Target, (3S)-malyl-CoA thioesterase from Celeribacter halophilus: MPLPAPHISSLIEVRPDWVDYNGHINMAYYAVIMDQGGDEIYPHIGLGETYAKTARHTTYTAEVHICYKRELKLGDRVRVHTRLLDFDAKRMVLFHEIHHENGWIAATAEELLLHIDMSGPCVVPFPPEISVKLSALKDSHSHLPSPAQAGRSISLKNKAA

Starting minibinder: HSMKISVTIDSPEFRRRSFAKNLRRTIEIFVEVAREKGSVLSSLRFADGAFQEEIDAILRELS

A model of the two together, with the target as the first chain:
């Protein structure tokens, strides 16, 4: 079955409790939007809530680089586009974009995630069945145009020894 | 102990003014989001270093 390229979240509406007294969304809630929409990719990989409950493994965000482009306001409706940029045995890099329903991008985030055994906690390799899905997802997403904001601060290719 | 998150921000000038007016509240929300994910916000910084002394002081207060 083809995997989505990019993954596109359900619709998210900017809520009243996310805005300040000027009617503008607080800068931190862009991250909340991207988390909410971006989490919808996890079932396609075999990660997420069921995996956490059954295997006691999860993903942990270690680094995120957020670029703010255009202001969101109360009642704006958006969808999060998420793609896999890269992965290795224990880590993956996701890229998120907040797309306004009128076609513009409000913000982006490049996110480094570690695969965690919750009993440690410690960083552990992805099981083979998840690595296969990550490989398929990366191949599917490799045909997307390179985002201008990606790779500015996070890369797996230049690992320290 | 807790896993740590590092956040870097690139933002237009006008959002920096909004950040400055809501400095503590914005940092509080970032801290809360990290806690809900089971983590500790270890670093929050603008790529060009804006507001860093104020951010660091508030993070120390909230830790």
């Amino acid at each position: 079955m083809p995997l989505p390229a990019p993954h596109i979240s359900s619709l998210i509406e900017v809520r009243p409790d996310w805005v300040d007294y000027n009617g503008h969304i607080n800068m931190a809630y862009y991250a909340v939007i991207m988390d909410q929409g971006g989490d919808e990719i996890y079932p396609h990989i075999g990660l997420g809530e069921t995996y956490a409950k059954t295997a006691r493994h999860t993903t942990y965000t270690a680094e995120v680089h957020i670029c703010y482009k255009r202001e969101l306001k109360l009642g704006d409706r958006v969808r999060v586009h998420t793609r896999l940029l890269d992965f290795d045995a224990k880590r993956m890099v996701l890229f998120h974009e907040i797309h306004h329903e009128n076609g513009w991008i409000a913000a982006t985030a490049e996110e480094l995630l570690l695969h965690i055994d919750m009993s440690g906690p410690c960083v552990v390799p992805f099981p083979p069945e998840i690595s296969v899905k990550l490989s398929a997802l990366k191949d599917s997403h490799s045909h997307l145009p390179s985002p201008a904001q990606a790779g500015r601060s996070i890369s797996l290719k230049n690992k320290a020894a | 102990h807790s896993m740590k998150i590092s956040v870097t921000i690139d933002s237009p000038e006008f959002r920096r003014r909004s950040f400055a007016k809501n400095l503590r509240r914005t940092i509080e929300i970032f801290v809360e989001v990290a806690r809900e994910k089971g983590s500790v916000l270890s670093s929050l910084r603008f790529a060009d270093g804006a507001f860093q002394e104020e951010i660091d002081a508030i993070l120390r207060e909230l830790s």

The site combines a target strand running from Y60 to Y68 with a helical patch around target M27, A28 and Y29. The binder's first strand pairs with the target strand through backbone hydrogen bonds from S6, T8 and D10, while its first helix covers the patch with F19, T26, I29 and F30. All structures and binding outcomes here come from computation, and none has been measured. Each variant applies its swaps to the incumbent, the best design up to that point.

The first variant carries T26I and I29K, and its predicted binding is about level with the starting design. In the binder's first helix, I26 gives up the threonine's hydrogen bond to target N26 and rests against target M27. K29 keeps the isoleucine's packing on target N26, A28 and Y29 and adds a hydrogen bond to Y29, so gains and losses may cancel. Neither swap is kept.

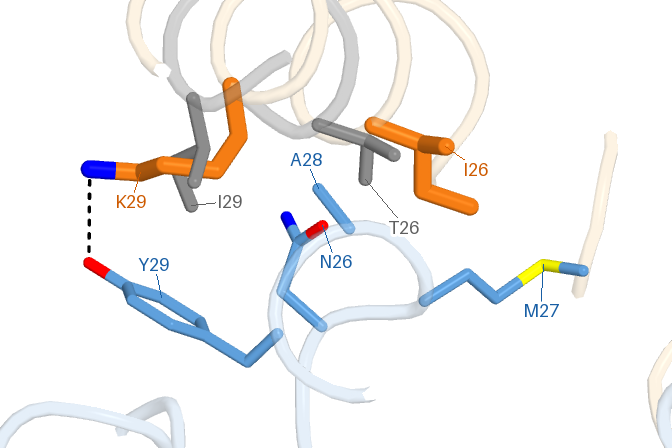
Binder swaps I29K and T26I beside target N26, M27, A28 and Y29, with old side chains gray, new ones orange and target residues blue. Throughout, dashed lines are the polar contacts of just the one model drawn; the text goes by what most predictions agree on, which may be fewer bonds.

F14N with R15K leaves the score essentially unchanged. Earlier in the same helix, binder R15 lies against target M27 and hydrogen-bonds to target Y30, whereas the lysine forms a salt bridge with target E71. Binder F14 only grazes E71, so the asparagine has little to lose. The starting design remains the incumbent.

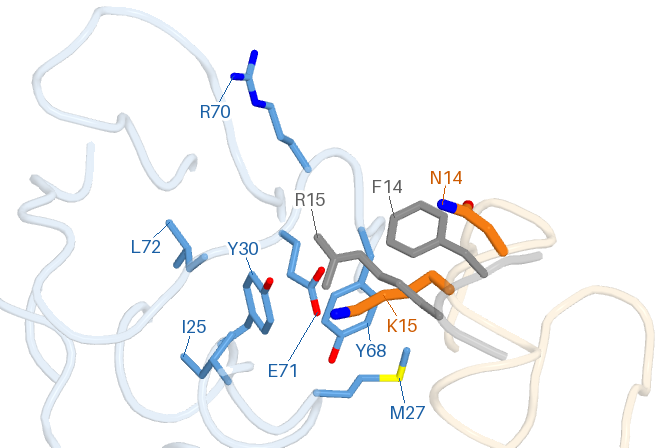
Binder swaps R15K and F14N near target M27, Y30, Y68 and E71.

A variant combining I5L, V7P, R25Q and F30W is predicted to bind far worse and is dropped. Binder L5 still touches target T61, position 25 stays marginal, and W30 extends from target A28 to A31 and I66. However, binder S6 loses its backbone hydrogen bonds to target A62 and V64. Proline lacks an amide hydrogen and fits poorly within a strand, which makes the neighbouring V7P a likely cause, although the swaps are not separated.

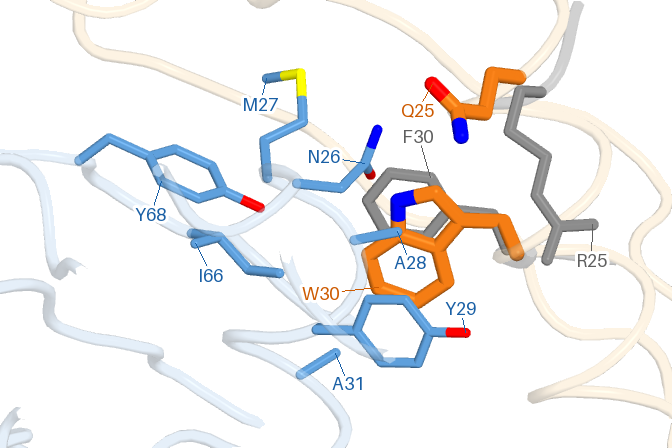
Binder swaps F30W and R25Q near target N26, M27, A28, A31 and I66.

With K4P and D10E, the design is predicted to bind better and becomes the incumbent. At the start of the binder strand, a lysine that hardly reaches the target gives way to a proline with a backbone hydrogen bond to target Y60. At the other end, E10 preserves the aspartate's bonds to target H65, I66 and Y68, and its longer side chain also packs against H65. The salt bridge to target R152 is absent from this model, though E10 makes it in later ones. Either swap could account for the gain.

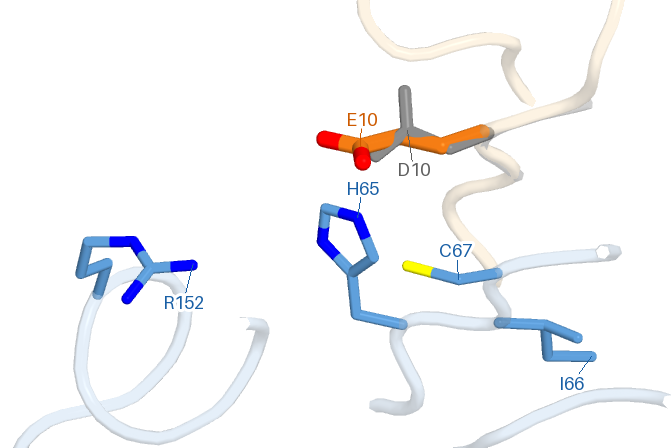
Binder swap D10E with target H65, I66, C67 and R152.

The next variant, I9L with V33F, is superior by the score, and both swaps are carried forward. In the binder strand, L9 retains contact with target Y68 and exchanges target M27 for I66. In the helix, V33 reaches only target V32, while the larger phenylalanine also covers A31 and D35. Binder F30 now meets target I66 as well, suggesting that tighter hydrophobic packing between the target's helix and strand is responsible.

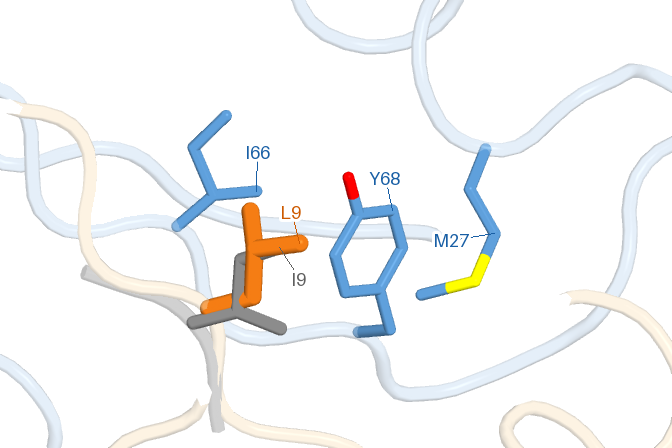
Binder swap I9L with target M27, I66 and Y68.

S6N and T8D together give a variant that is predicted to bind worse, and it is set aside. The binder strand slips by two residues: N6 takes over the backbone bonds to target V64 and I66 formerly made by T8, and D8 assumes the role of E10 beside target H65 and R152. Binder L9 loses target I66. A second acidic residue may compete for the position next to R152 and so encourage a less favorable register.

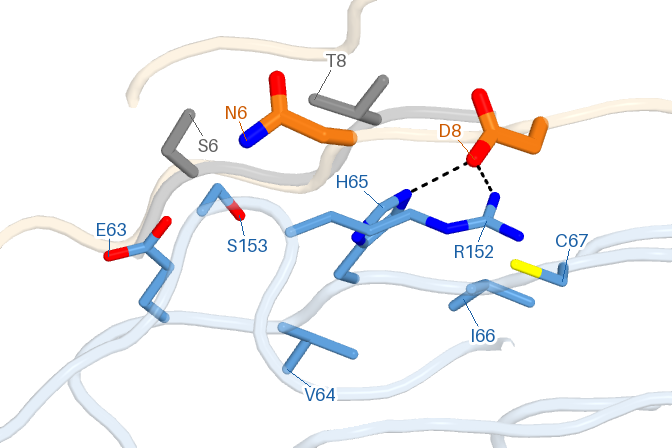
Binder swaps T8D and S6N along target E63 to C67 and R152, with the old binder laid onto the new pose.

The pair L9K and S18G is inferior by the score and is not retained. Binder position 18 has no lasting target contact with either residue. K9 abandons the leucine's packing on target I66 and Y68, lying instead against C67 and bonding to the Y68 backbone. The pose moves, and binder S6 and T8 lose their bonds to target A62 and V64, respectively. A charge probably suits this hydrophobic spot poorly, though glycine could also loosen the helix.

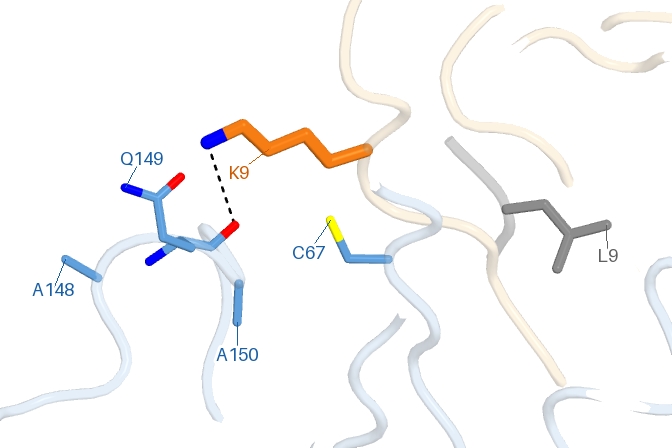
Binder swap L9K near target C67, A148, Q149 and A150, with the old binder laid onto the new pose.

S6T, T8V, L9I and E10D, all in the binder strand, are together predicted to bind worse and are discarded. T6 and V8 preserve their backbone pairing. I9, however, no longer reaches target I66, and D10 keeps the salt bridge to target R152 while losing its contacts with target H65, C67 and Y68. The cost therefore seems to arise from the two reversions to starting residues.

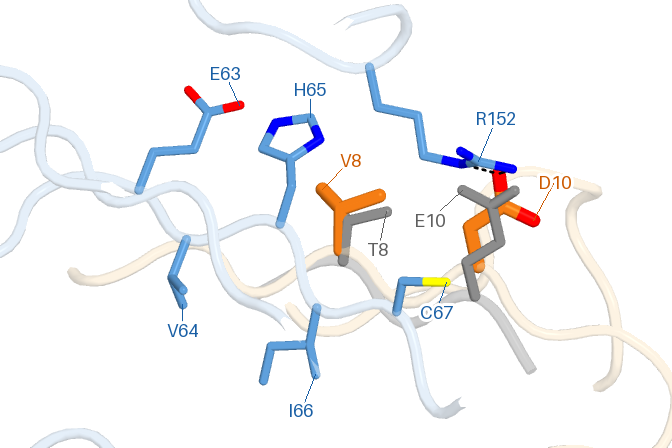
Binder swaps E10D and T8V along target E63 to C67 and R152.

Combining F30K with S39N is far inferior by the score, so the incumbent stands. Binder F30 spans target A28 and I66, whereas the lysine touches only A28. In the loop after the helix, N39 gains a contact with target Y60. Placing a charge where an aromatic ring joined two nonpolar surfaces is the more plausible source of the decline.

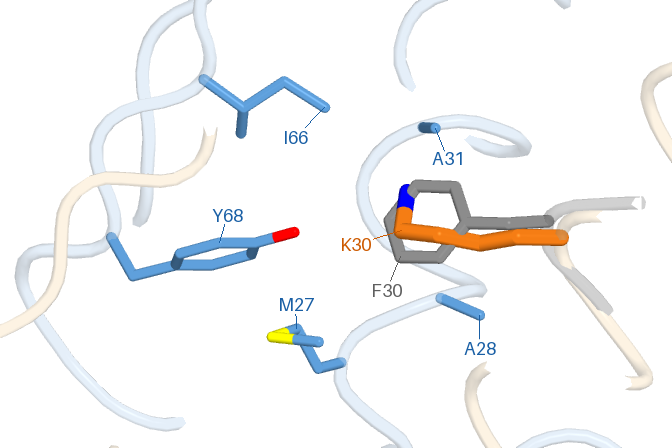
Binder swap F30K among target M27, A28, A31, I66 and Y68.

The variant with R15E and F30N is predicted to bind worse and is rejected. Binder R15 is only loosely engaged in the incumbent; the glutamate hydrogen-bonds to target Y30 but brings its negative charge close to target E71. The small, polar N30 loses target I66 and scarcely reaches A28. Charge repulsion and lost packing could both contribute.

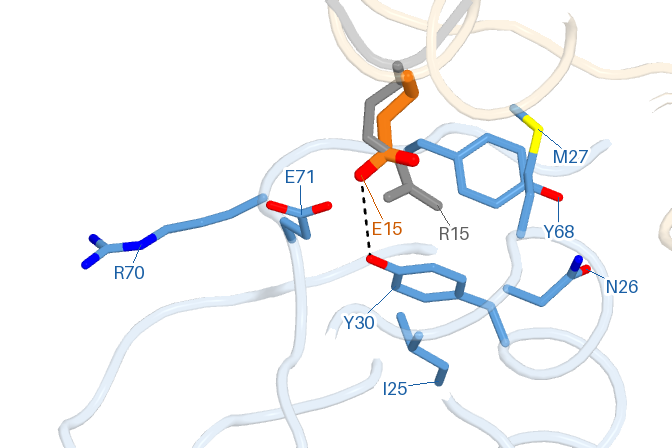
Binder swap R15E near target M27, Y30, Y68, R70 and E71.

I5L, F14E, R15Y and S39V yield a variant that is superior by the score and takes over as the incumbent. Binder L5 extends its packing from target T61 to A62 and E63. Y15 replaces the arginine's glancing contacts by lying along target K69, R70 and E71 and hydrogen-bonding to the E71 backbone. V39 settles against target Y60, while E14 stays clear of the target. The gain plausibly reflects added packing at both ends of the site, but no single swap can be credited.

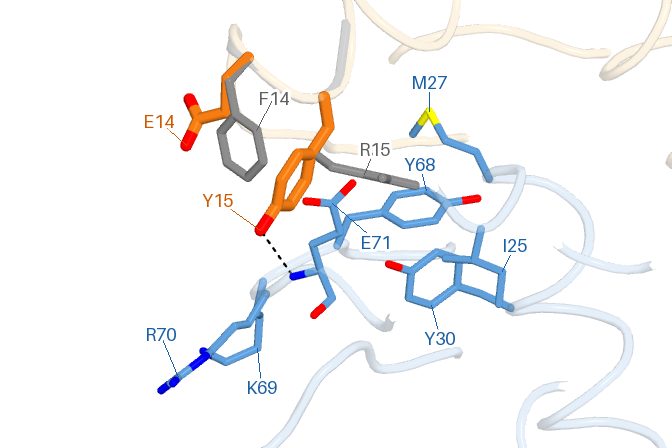
Binder swaps R15Y and F14E near target Y30 and Y68 to E71.

H1F with I29L makes no appreciable difference to predicted binding, and neither is adopted. The binder's first residue only brushes target P121, whether histidine or phenylalanine. L29 covers the same target N26, A28 and Y29 as the isoleucine, as expected for side chains of equal size and similar character.

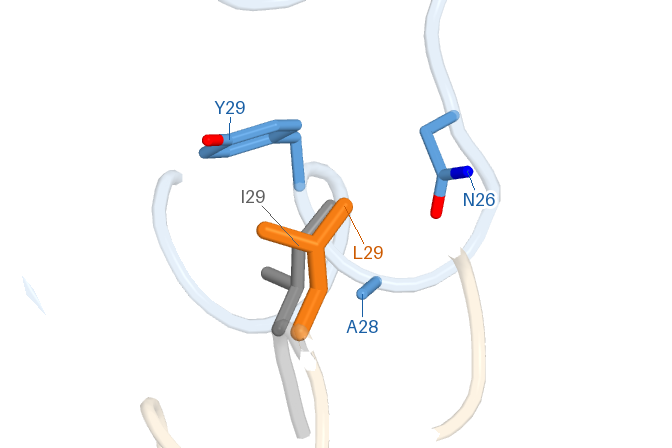
Binder swap I29L with target N26, A28 and Y29.

When E10D is paired with I29W, the result is inferior by the score and is left behind. The shorter D10 holds its backbone bonds and the salt bridge to target R152, but loses target H65. The bulky W29 hydrogen-bonds to target Y29 and ceases to pack on target N26. The outcome fits a preference for glutamate's reach at binder position 10, although tryptophan may share the cost.

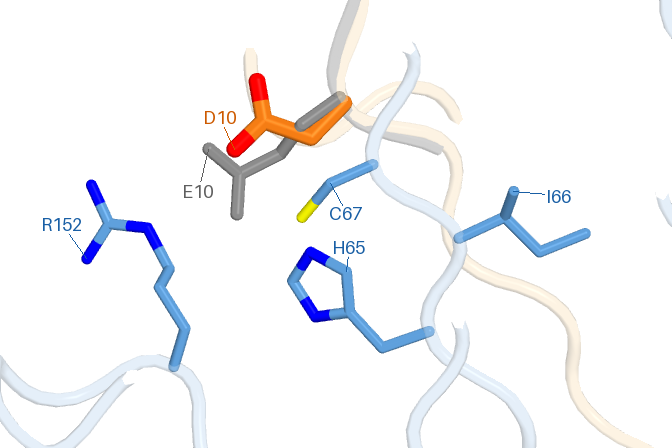
Binder swap E10D with target H65, I66, C67 and R152.

A variant with S2R and S6T is on a par with the incumbent by the score and is not carried forward. Binder position 2 remains off the interface, and T6 makes the same backbone bonds to target A62 and V64 as serine. Binder Y15 moves toward target M27 and Y30 and loses its bond to the E71 backbone, which suggests that this particular bond is dispensable.

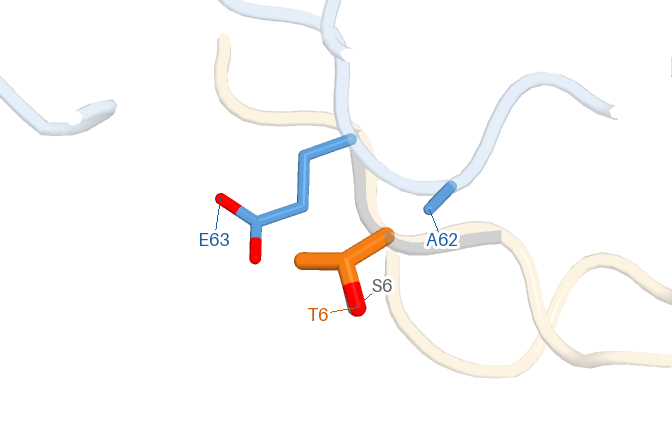
Binder swap S6T beside target A62 and E63.

For T8N with F33N, predicted binding is again about the same, and the incumbent stays. Binder N8 reproduces the threonine's backbone pairing and its packing on target H65. N33 covers less surface than phenylalanine but keeps target V32 and hydrogen-bonds to target D35, which may compensate. Binder E10 also loses its hydrogen bond to target H65, and F30 its contact with target I66. The contacts do not explain why these losses carry no evident cost.

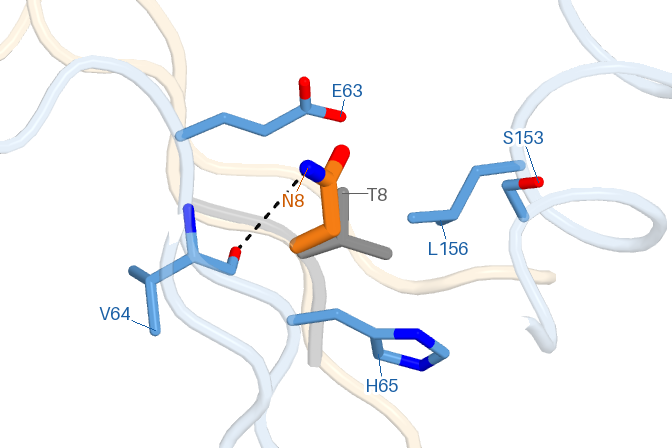
Binder swap T8N near target E63, V64, H65 and S153.

The combination of L5I, E10D, F33V and D56R is predicted to bind worse and is not kept. Binder I5 retreats to target T61 alone, D10 loses target H65 and R152, and V33 touches only target V32, without asparagine's hydrogen bond. Position 56, in the binder's second helix, lies away from the target. The three reversions each reduce contact and probably explain the decline between them.

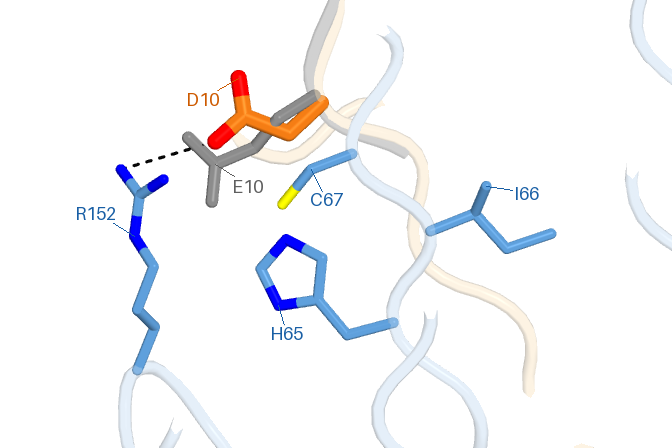
Binder swap E10D shown against target H65, I66, C67 and R152.

The best design overall carries K4P, I5L, I9L, D10E, F14E, R15Y, V33F and S39V. It is predicted to bind far better than the starting design, and its interface is modelled with confidence.

Final sequence: HSMPLSVTLESPEEYRRSFAKNLRRTIEIFVEFAREKGVVLSSLRFADGAFQEEIDAILRELS

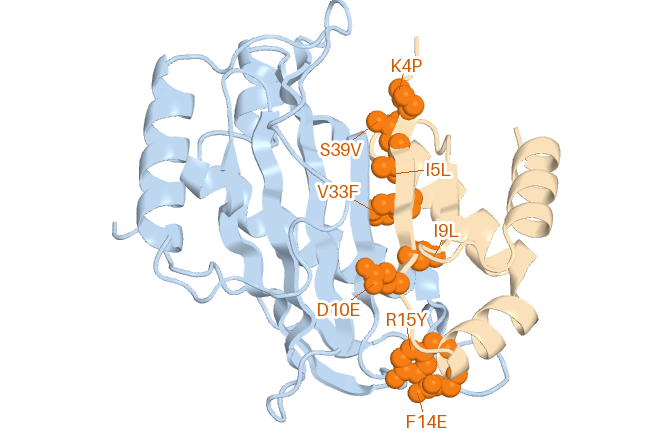
The final complex, with the target pale blue, the binder pale orange and side chains that differ from the start as orange spheres.

The predictions favor a binder strand paired in register with target A62 to Y68 through binder positions 6, 8 and 10. Serine or threonine serves at 6, and threonine or asparagine at 8. Leucine is favored at 9, against target I66 and Y68, and glutamate at 10, beside target H65 and R152. In the binder helix, phenylalanine is preferred at 30, over target A28; every variant replacing it falls behind. Position 33 accepts phenylalanine or asparagine, both reaching target D35, and position 29 accepts isoleucine, leucine or lysine. Leucine at 5, tyrosine at 15 and valine at 39 are favored as a group, extending the packing at the edges.

The predictions argue against proline in the middle of the binder strand, aspartate at 8 or 10, lysine at 9, a polar or charged residue at 30, and an acid at 15 near target E71. Because every swap is tested alongside others, these preferences remain inferences.